# Substitutions in a minibinder against RecX

The binder covered a largely helical surface of the regulatory protein RecX from Microbulbifer, where leucines and aromatic rings lay among charged side chains and short stretches of loop. All structures and binding outcomes described here were computed, not measured.

Target sequence (possibly one domain of the protein): MPATTGTEAANSARALFDAALELLSRREHSRLEIRQKLSGRFPEADFDALFERLHQLNYQSDRRFAEVFTRSKIQRGYGPLRIRRELQQRGIHRDLIGDALEGVQVDWFALAAEQLQRRFHTPVSRALPREQQWKERARRQRFLANRGFSAEAIQWSLDAEGIDLGDSTR

Starting minibinder, 79 residues: MSEKFKKQFPTETDQMKFGIYAELYVRVYRENGGKMSPEELEEAMFEAVKKFAERNGNLPYYEAVKKFGPEIIEEAEKE

Predicted structure:
């Protein structure tokens, strides 16, 4: 006769819930992050029941996670292509990613130009040999691409730098 | 929760974190009510929340639970 009952299941569910509260007390988490961090300790756990309970209590929200994550990455100077990729890696559905990126109402072109100026300070010098000018320009393009800015934002930023070069003689 | 709380914790993330601390506070209250004196119960409630806050680097939320304890219990008793 099985001795285990709803008491053992309730104790296991409580332990899982408490472990999730530990994580969430520190920062927002996606559902996938919680599952990945806790599945080793709780290999037989009902994570769907956990996420339903956390959702009802508003302790976990992939939407809220995506919003907070996006704002943090923008503040660190990252572009939308990288933010989208990183949210996807954390299991965020494409609709929520789109909502988060649109909801911040950021001028991505202006942000790219700001990052370019902070990193390099001055436009590529026309006094350099032509080969070196191309190398410096490619370096700037690669920097912004790695930050996750679109090709259009990168090109716009480099063209705006050329306009500023005309005003900033050396 | 009161408007005073929302002014101190304006973001949804802050409110979520406070909710977690209030949850722990209420849990001790419900599990130990009638089993100890009111003074012992309050100490147990604060101790549990304080340990959780120290472990997770969230002492401001412990201080908030102390400040809003009566409101937390009142709200929990409506359920």
């Amino acid at each position: 006769m099985p001795a285990t009952t709803g008491t053992e299941a309730a104790n296991s569910a409580r332990a899982l819930f408490d472990a999730a509260l530990e994580l969430l007390s520190r920062r927002e988490h996606s559902r996938l992050e919680i599952r990945q961090k806790l599945s080793g300790r709780f290999p037989e756990a009902d994570f769907d029941a956990l996420f339903e309970r956390l959702h009802q209590l508003n302790y976990q929200s992939d939407r809220r996670f995506a919003e907070v994550f996006t704002r943090s990455k923008i503040q660190r100077g990252y572009g939308p292509l990288r933010i989208r990729r990183e949210l996807q890696q954390r299991g965020i559905h494409r609709d929520l990613i789109g909502d988060a990126l649109e909801g911040v109402q950021v001028d991505w072109f202006a942000l790219a130009a700001e990052q370019l100026q902070r990193r390099f300070h001055t436009p590529v010098s026309r006094a350099l040999p032509r080969e070196q000018q191309w190398k410096e320009r490619a370096r700037r393009q690669r920097f912004l691409a790695n930050r996750g800015f679109s090709a259009e934002a990168i090109q716009w930023s480099l063209d705006a730098e050329g306009i500023d070069l005309g005003d900033s003689t050396r | 929760m009161s408007e005073k709380f929302k002014k101190q914790f304006p973001t949804e993330t802050d409110q979520m974190k406070f909710g977690i601390y209030a949850e722990l506070y209420v849990r001790v209250y419900r599990e130990n009510g009638g089993k100890m004196s009111p003074e012992e119960l309050e100490e147990a409630m604060f101790e549990a929340v304080k340990k959780f806050a120290e472990r997770n680097g969230n002492l401001p939320y412990y201080e908030a639970v102390k400040k809003f304890g009566p409101e937390i219990i009142e709200e929990a008793e409506k359920e």

The binder met this surface with its helices 2 and 3 and a following loop. Each design was made from, and compared with, the reference: the best design up to that point, initially the starting sequence. Target residues are marked as RecX or target; all others belong to the binder.

## 1. E12->F and F52->L

With E12->F and F52->L, the design was predicted to bind far worse. In the reference, E12 on helix 2 lay against RecX R64, near the like charge of RecX E67, and F52 on helix 3 rested on RecX E22 and S25. The variant could not be placed reliably on the target. Removing an apparent repulsion was therefore not enough, although either substitution could have been at fault.

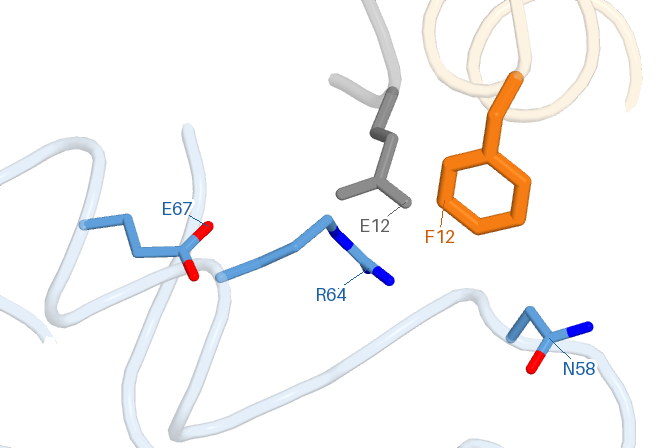
E12->F beside RecX N58, R64 and E67, with the old side chain gray, the new one orange and target residues blue. These views use one predicted model apiece and draw its polar contacts as dashes; the text counts only contacts that most of the models share.

## 2. K17->I and I20->L

The helix 2 pair K17->I and I20->L was also predicted to bind far worse. K17 had touched RecX S25 and hydrogen-bonded to the backbone of RecX R26, a bond that an isoleucine side chain cannot make. I20 had sat against target L21, L24 and Y59, where leucine would offer similar bulk in a different shape. No dependable arrangement of the complex emerged to distinguish these explanations.

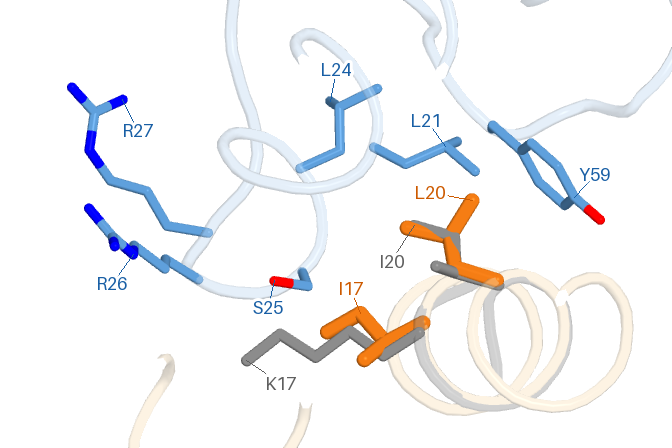
K17->I and I20->L, laid onto the reference pose, near RecX L21, L24, S25, R26 and Y59.

## 3. I20->V and F52->H

Predicted binding was far worse after I20->V and F52->H, and the binder's position was uncertain. Valine, one carbon shorter than isoleucine, may have underfilled the hydrophobic patch of RecX L21, L24 and Y59. Histidine offered a smaller, more polar ring where F52 had covered RecX E22 and S25.

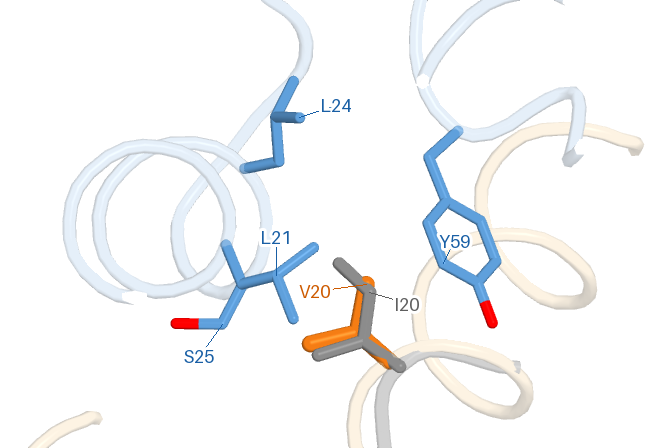
I20->V among RecX L21, L24, S25 and Y59.

## 4. R27->M and F52->L

Combining R27->M with F52->L gave a design predicted to bind far worse. R27 on helix 2 had formed a salt bridge with RecX D18 while lying against the like-charged RecX R14. The uncharged methionine only grazed that region, and L52 scarcely reached target E22 and S25. N56 also lost its hydrogen bond to RecX E22. New contacts from M16, I20 and Y21 apparently did not make up for these losses.

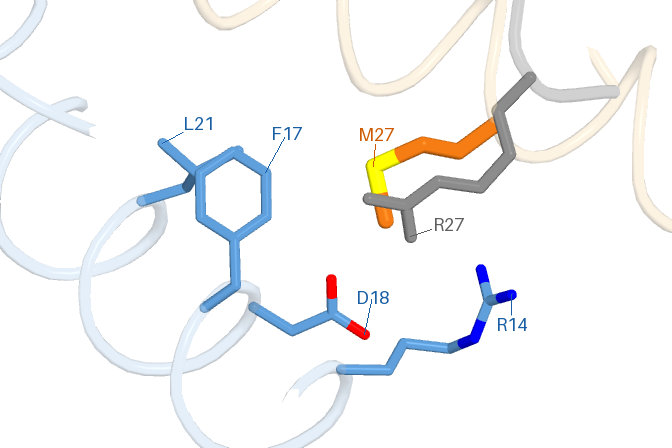
R27->M near RecX R14, F17, D18 and L21.

## 5. K17->G and E31->W

The design carrying K17->G and E31->W was predicted to bind far worse, with no well-defined placement. Glycine removed the side chain that had reached RecX S25 and R26, and it tends to destabilize helices. Tryptophan could not reproduce the salt bridge from E31, farther along helix 2, to RecX R14. Either change might have been sufficient.

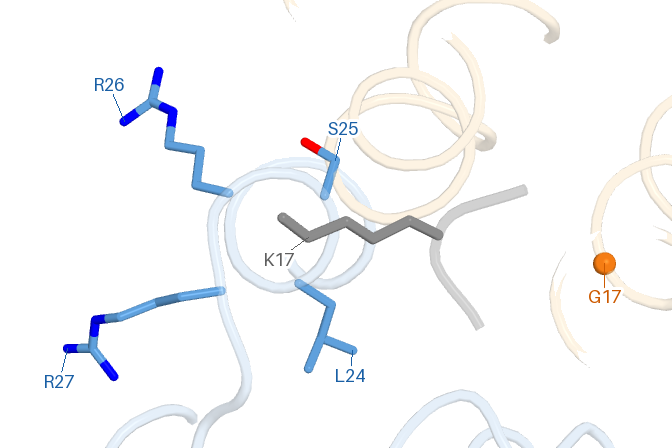
K17->G, laid onto the reference pose, beside RecX L24, S25, R26 and R27.

## 6. I20->M and F52->H

I20->M together with F52->H was predicted to bind far worse, and the complex again remained unresolved. Flexible methionine may have fitted RecX L21, L24 and Y59 less snugly than branched isoleucine. However, this design shared F52->H with design 3, so the polar ring facing target E22 and S25 could have accounted for both results.

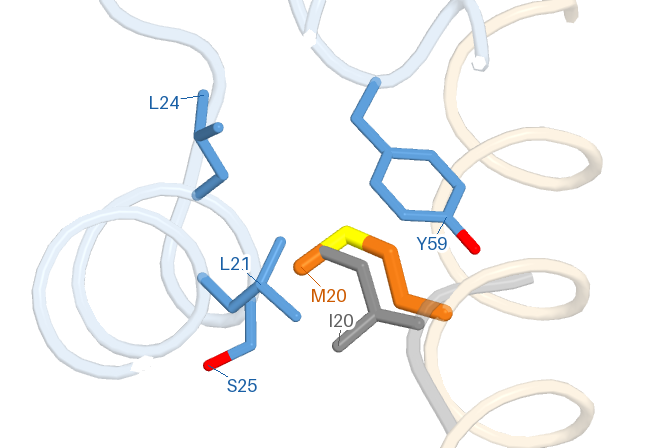
I20->M among RecX L21, L24, S25 and Y59.

## 7. E12->R and R27->K

For E12->R with R27->K, the prediction was far worse binding. R12 stayed against RecX R64 and replaced the repulsion from RecX E67 with a salt bridge. K27 kept the bridge to target D18 and remained near target R14, but no longer lay against it. Arginine's flat guanidinium group can stack on another arginine, which may have mattered at position 27. Even so, the largely favorable-looking contacts did not explain so large a drop.

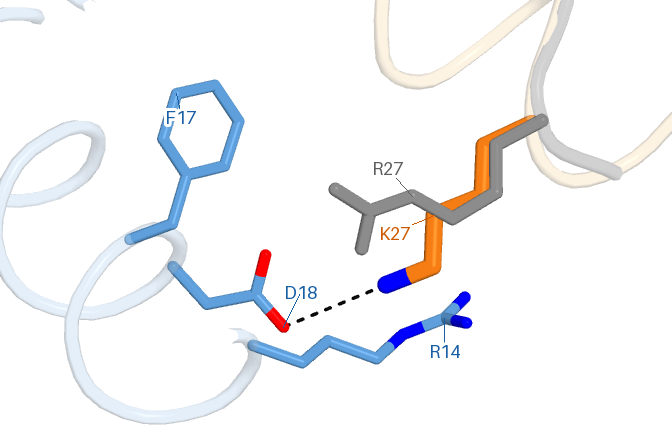
R27->K beside RecX R14, F17 and D18.

## 8. G19->Y and R55->M

After G19->Y and R55->M, the binder was predicted to bind far worse. Position 19 on helix 2 kept its backbone hydrogen bond to RecX Y59, and the new ring added contact with that tyrosine. On helix 3, methionine gave up the salt bridge from R55 to RecX E22 and hardly met that residue, while N56 lost its hydrogen bond to it too. Leaving this carboxylate without those partners was a plausible cost, though a penalty from the bulk of Y19 could not be excluded.

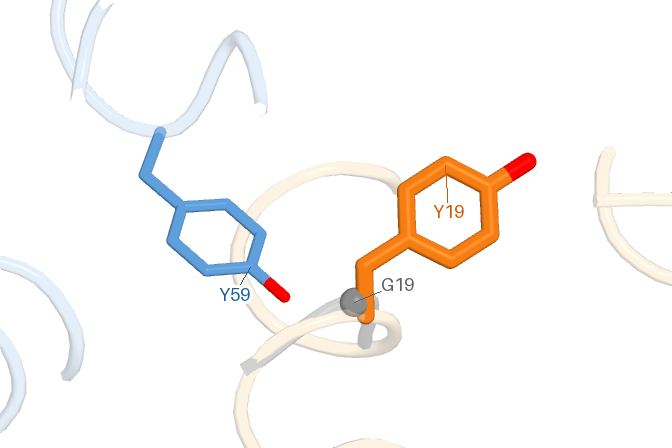
G19->Y next to RecX Y59.

## 9. M16->S and K17->Q

The adjacent helix 2 substitutions M16->S and K17->Q were predicted to make binding worse. M16 had spanned RecX L24, Y59 and R64; serine instead hydrogen-bonded to RecX R64 and the backbone of RecX N58 and Y59. Q17 still touched target S25, but bonded to the backbone of target L24 rather than R26. The binder shifted, and E12 gained a salt bridge to RecX R64. The added polar contacts may have been a poor exchange for methionine's nonpolar surface.

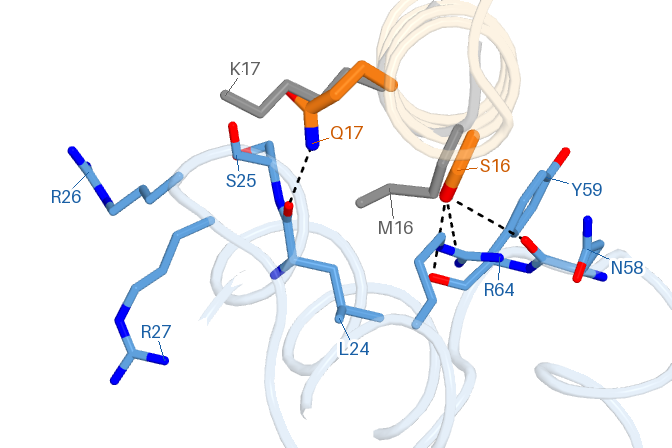
M16->S and K17->Q near RecX L24, S25, R26, N58, Y59 and R64.

## 10. K17->Q and E23->H

Paired with E23->H, K17->Q gave a design predicted to bind better. Q17 remained against RecX S25 and hydrogen-bonded to the backbone of RecX L24 and S25, a role suited to an amide that both donates and accepts. On helix 2, E23 had hydrogen-bonded to target Y59, whereas H23 lay against both target F17 and Y59, placing a ring among aromatic neighbors. Elsewhere, E12 gained a salt bridge to RecX R63, F52 reached RecX L21, and M16 traded contact with RecX L24 for RecX E28.

Neither substitution was tested alone, but the contrast with design 9 suggested that M16->S had been harmful, E23->H helpful, or both. This design became the reference.

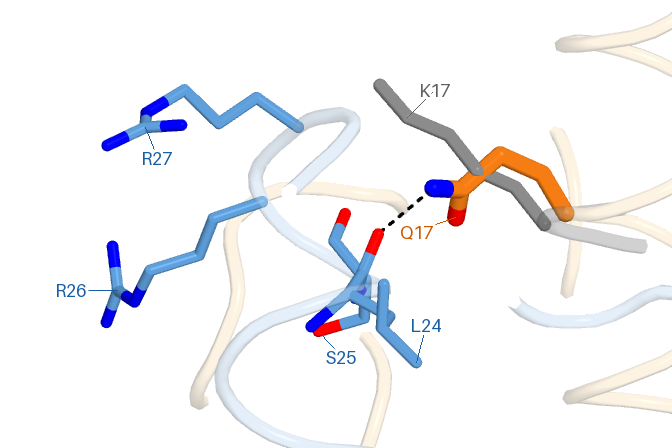
K17->Q beside RecX L24, S25, R26 and R27.

## 11. A22->Q and R30->K

Adding A22->Q and R30->K led to better predicted binding. Neither helix 2 position touched the target consistently, before or after. M16 returned from RecX E28 to RecX L24, and N56 lay less closely against RecX S25. An indirect effect on the helix was possible, but the contacts did not account for the gain. Both substitutions were carried into the new reference, alongside Q17 and H23.

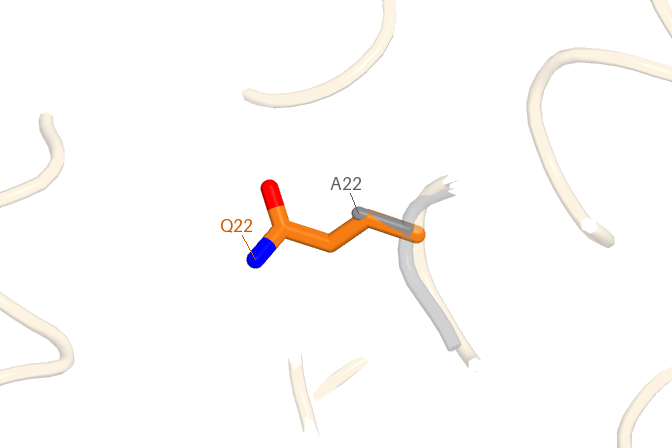
A22->Q, with no target residue close enough to be drawn.

## 12. E12->L and R27->E

With E12->L and R27->E, the design was predicted to bind far worse and found no reliable position on the target. Leucine removed the charge beside RecX R64 and E67. Glutamate at 27 might have attracted RecX R14, but it put a negative charge where arginine had paired with RecX D18, a possible source of repulsion.

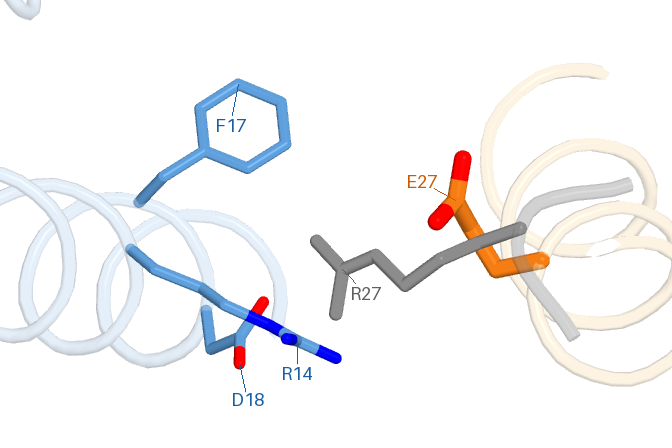
R27->E near RecX R14, F17 and D18.

## 13. M16->R and R55->F

Far worse binding was predicted for M16->R with R55->F, and the arrangement of the complex was uncertain. Arginine brought a positive charge to the site between RecX L24, Y59 and R64, which was partly nonpolar and already basic. R55 had made a backbone hydrogen bond with RecX R26 and a salt bridge with RecX E22; phenylalanine could not supply the latter.

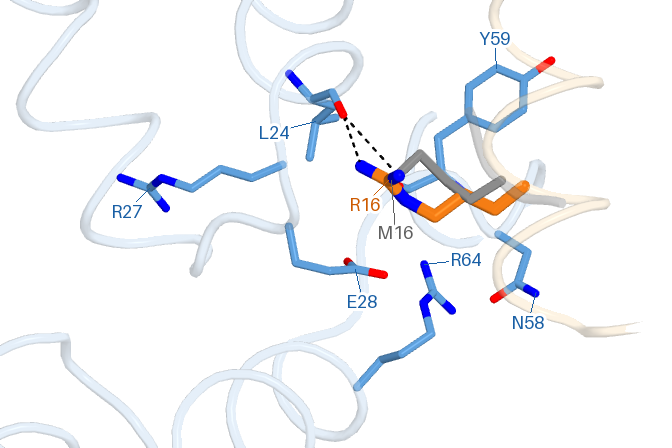
M16->R near RecX L24, E28, N58, Y59 and R64.

## 14. Q17->L and N56->Q

The variant with Q17->L and N56->Q was predicted to bind far worse. L17 still touched RecX S25 but lost the hydrogen bonds to the target backbone. N56 on helix 3 had hydrogen-bonded to RecX E22, S25 and R26, whereas glutamine, only one methylene longer, made no lasting contact. M16 also left RecX L24. The result suggested that this part of the target needed precisely placed polar groups.

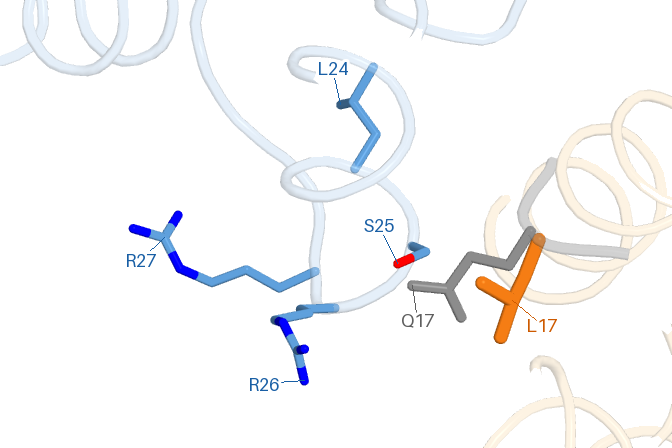
Q17->L beside RecX L24, S25, R26 and R27.

## 15. E12->R and G19->T

E12->R, this time with G19->T, was predicted to bind far worse, and no trustworthy model of the complex resulted. Arginine could pair with RecX E67, as in design 7, but also put a positive charge beside RecX R64. Threonine added a branched side chain where the glycine backbone had bonded to target Y59, possibly hindering that close approach.

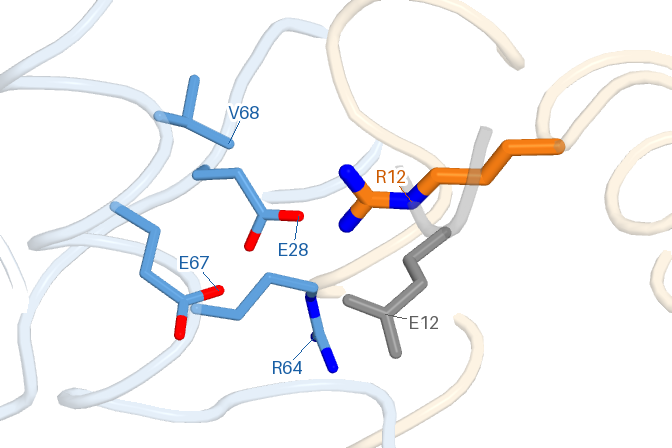
E12->R, laid onto the reference pose, near RecX E28, R64, E67 and V68.

## 16. T13->I and Q17->Y

Introducing T13->I and Q17->Y made predicted binding far worse. T13 on helix 2 had touched and hydrogen-bonded to RecX E28; isoleucine, lacking the hydroxyl, kept no regular contact. Y17 rested on RecX S25 without glutamine's bonds to the backbone, and M16 lost RecX L24 and R64. These losses apparently outweighed a new hydrogen bond from E12 to RecX N58 and contact between H23 and RecX L21.

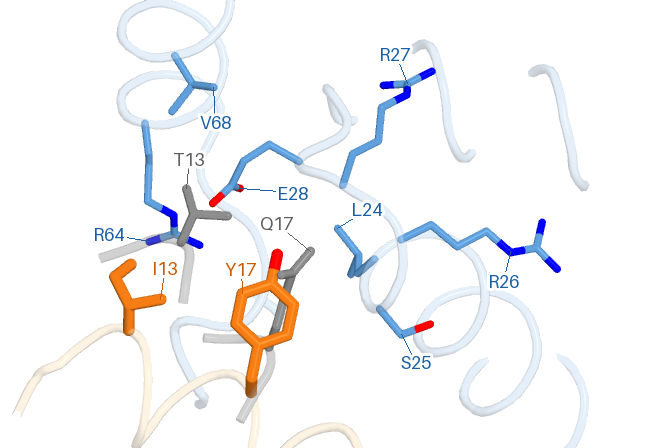
T13->I and Q17->Y near RecX L24, S25, R26, E28 and R64.

## 17. H23->M and E31->K

With H23->M and E31->K, the binder was predicted to bind far worse. M23 kept the contacts with RecX F17 and Y59 and also reached RecX L57. K31 lost the salt bridge to RecX R14 and had no stable partner. I20 and Y21 gained contact with target S25, while F52 lost target E22 and S25, and M16 lost target R64. Charge reversal opposite an arginine seemed the likelier cause, although it was not isolated.

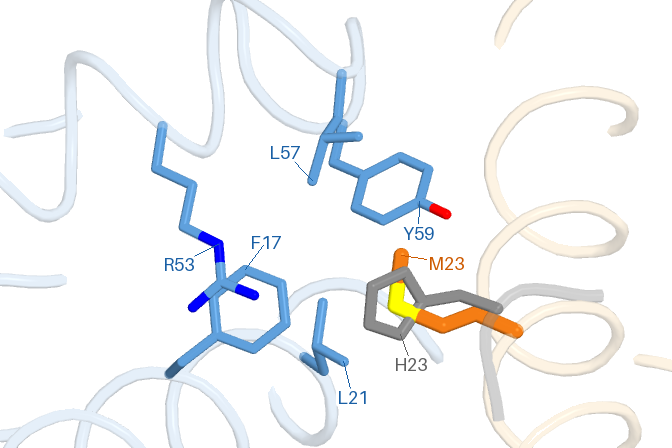
H23->M among RecX F17, L21, R53, L57 and Y59.

## The resulting binder

Design 11 was the best overall, carrying K17->Q, A22->Q, E23->H and R30->K. It was predicted to bind far better than the starting design, and its interface was modelled with confidence.

Final sequence: MSEKFKKQFPTETDQMQFGIYQHLYVRVYKENGGKMSPEELEEAMFEAVKKFAERNGNLPYYEAVKKFGPEIIEEAEKE

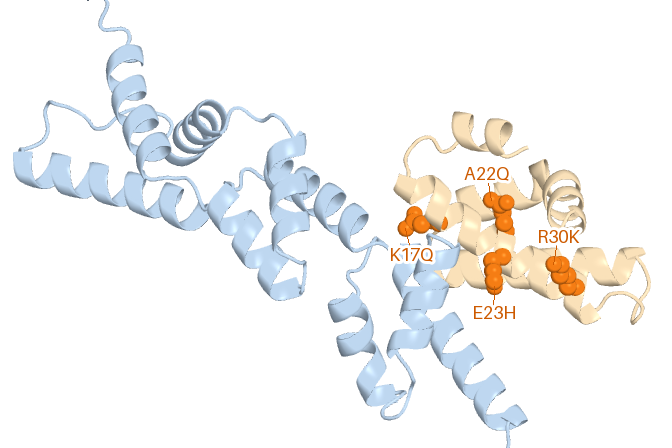
The whole final complex, with RecX pale blue, the binder pale orange and the side chains that differ from the start as orange spheres.

## What the predictions favored on RecX

Because substitutions always came in pairs, preferences at individual positions remained inferences. At the center, the predictions favored nonpolar M16 and I20 against RecX L21, L24 and Y59, with G19 bonding to that tyrosine through its backbone and H23 lying against RecX F17 and Y59. They also favored the phenyl ring of F52 over RecX L21, E22 and S25.

Around this center, they favored polar groups of the right reach: T13 for RecX E28, Q17 for the backbone of RecX L24 and S25, and N56 for RecX E22, S25 and R26. The binder's loop residue N58, never varied, also bonded to the backbone of RecX S25. The preferred charge pairs were R27 with RecX D18, E31 with RecX R14, and R55 with RecX E22.

The predictions disfavored designs that broke these salt bridges, replaced T13 or Q17 with hydrophobic residues, enlarged G19, or put a polar or charged residue in place of M16. Even conservative changes at 20, 27, 52 and 56 appeared only in designs predicted to bind far worse. The same held for every replacement of E12 or R27, so the predictions favored keeping both despite the like charges beside them.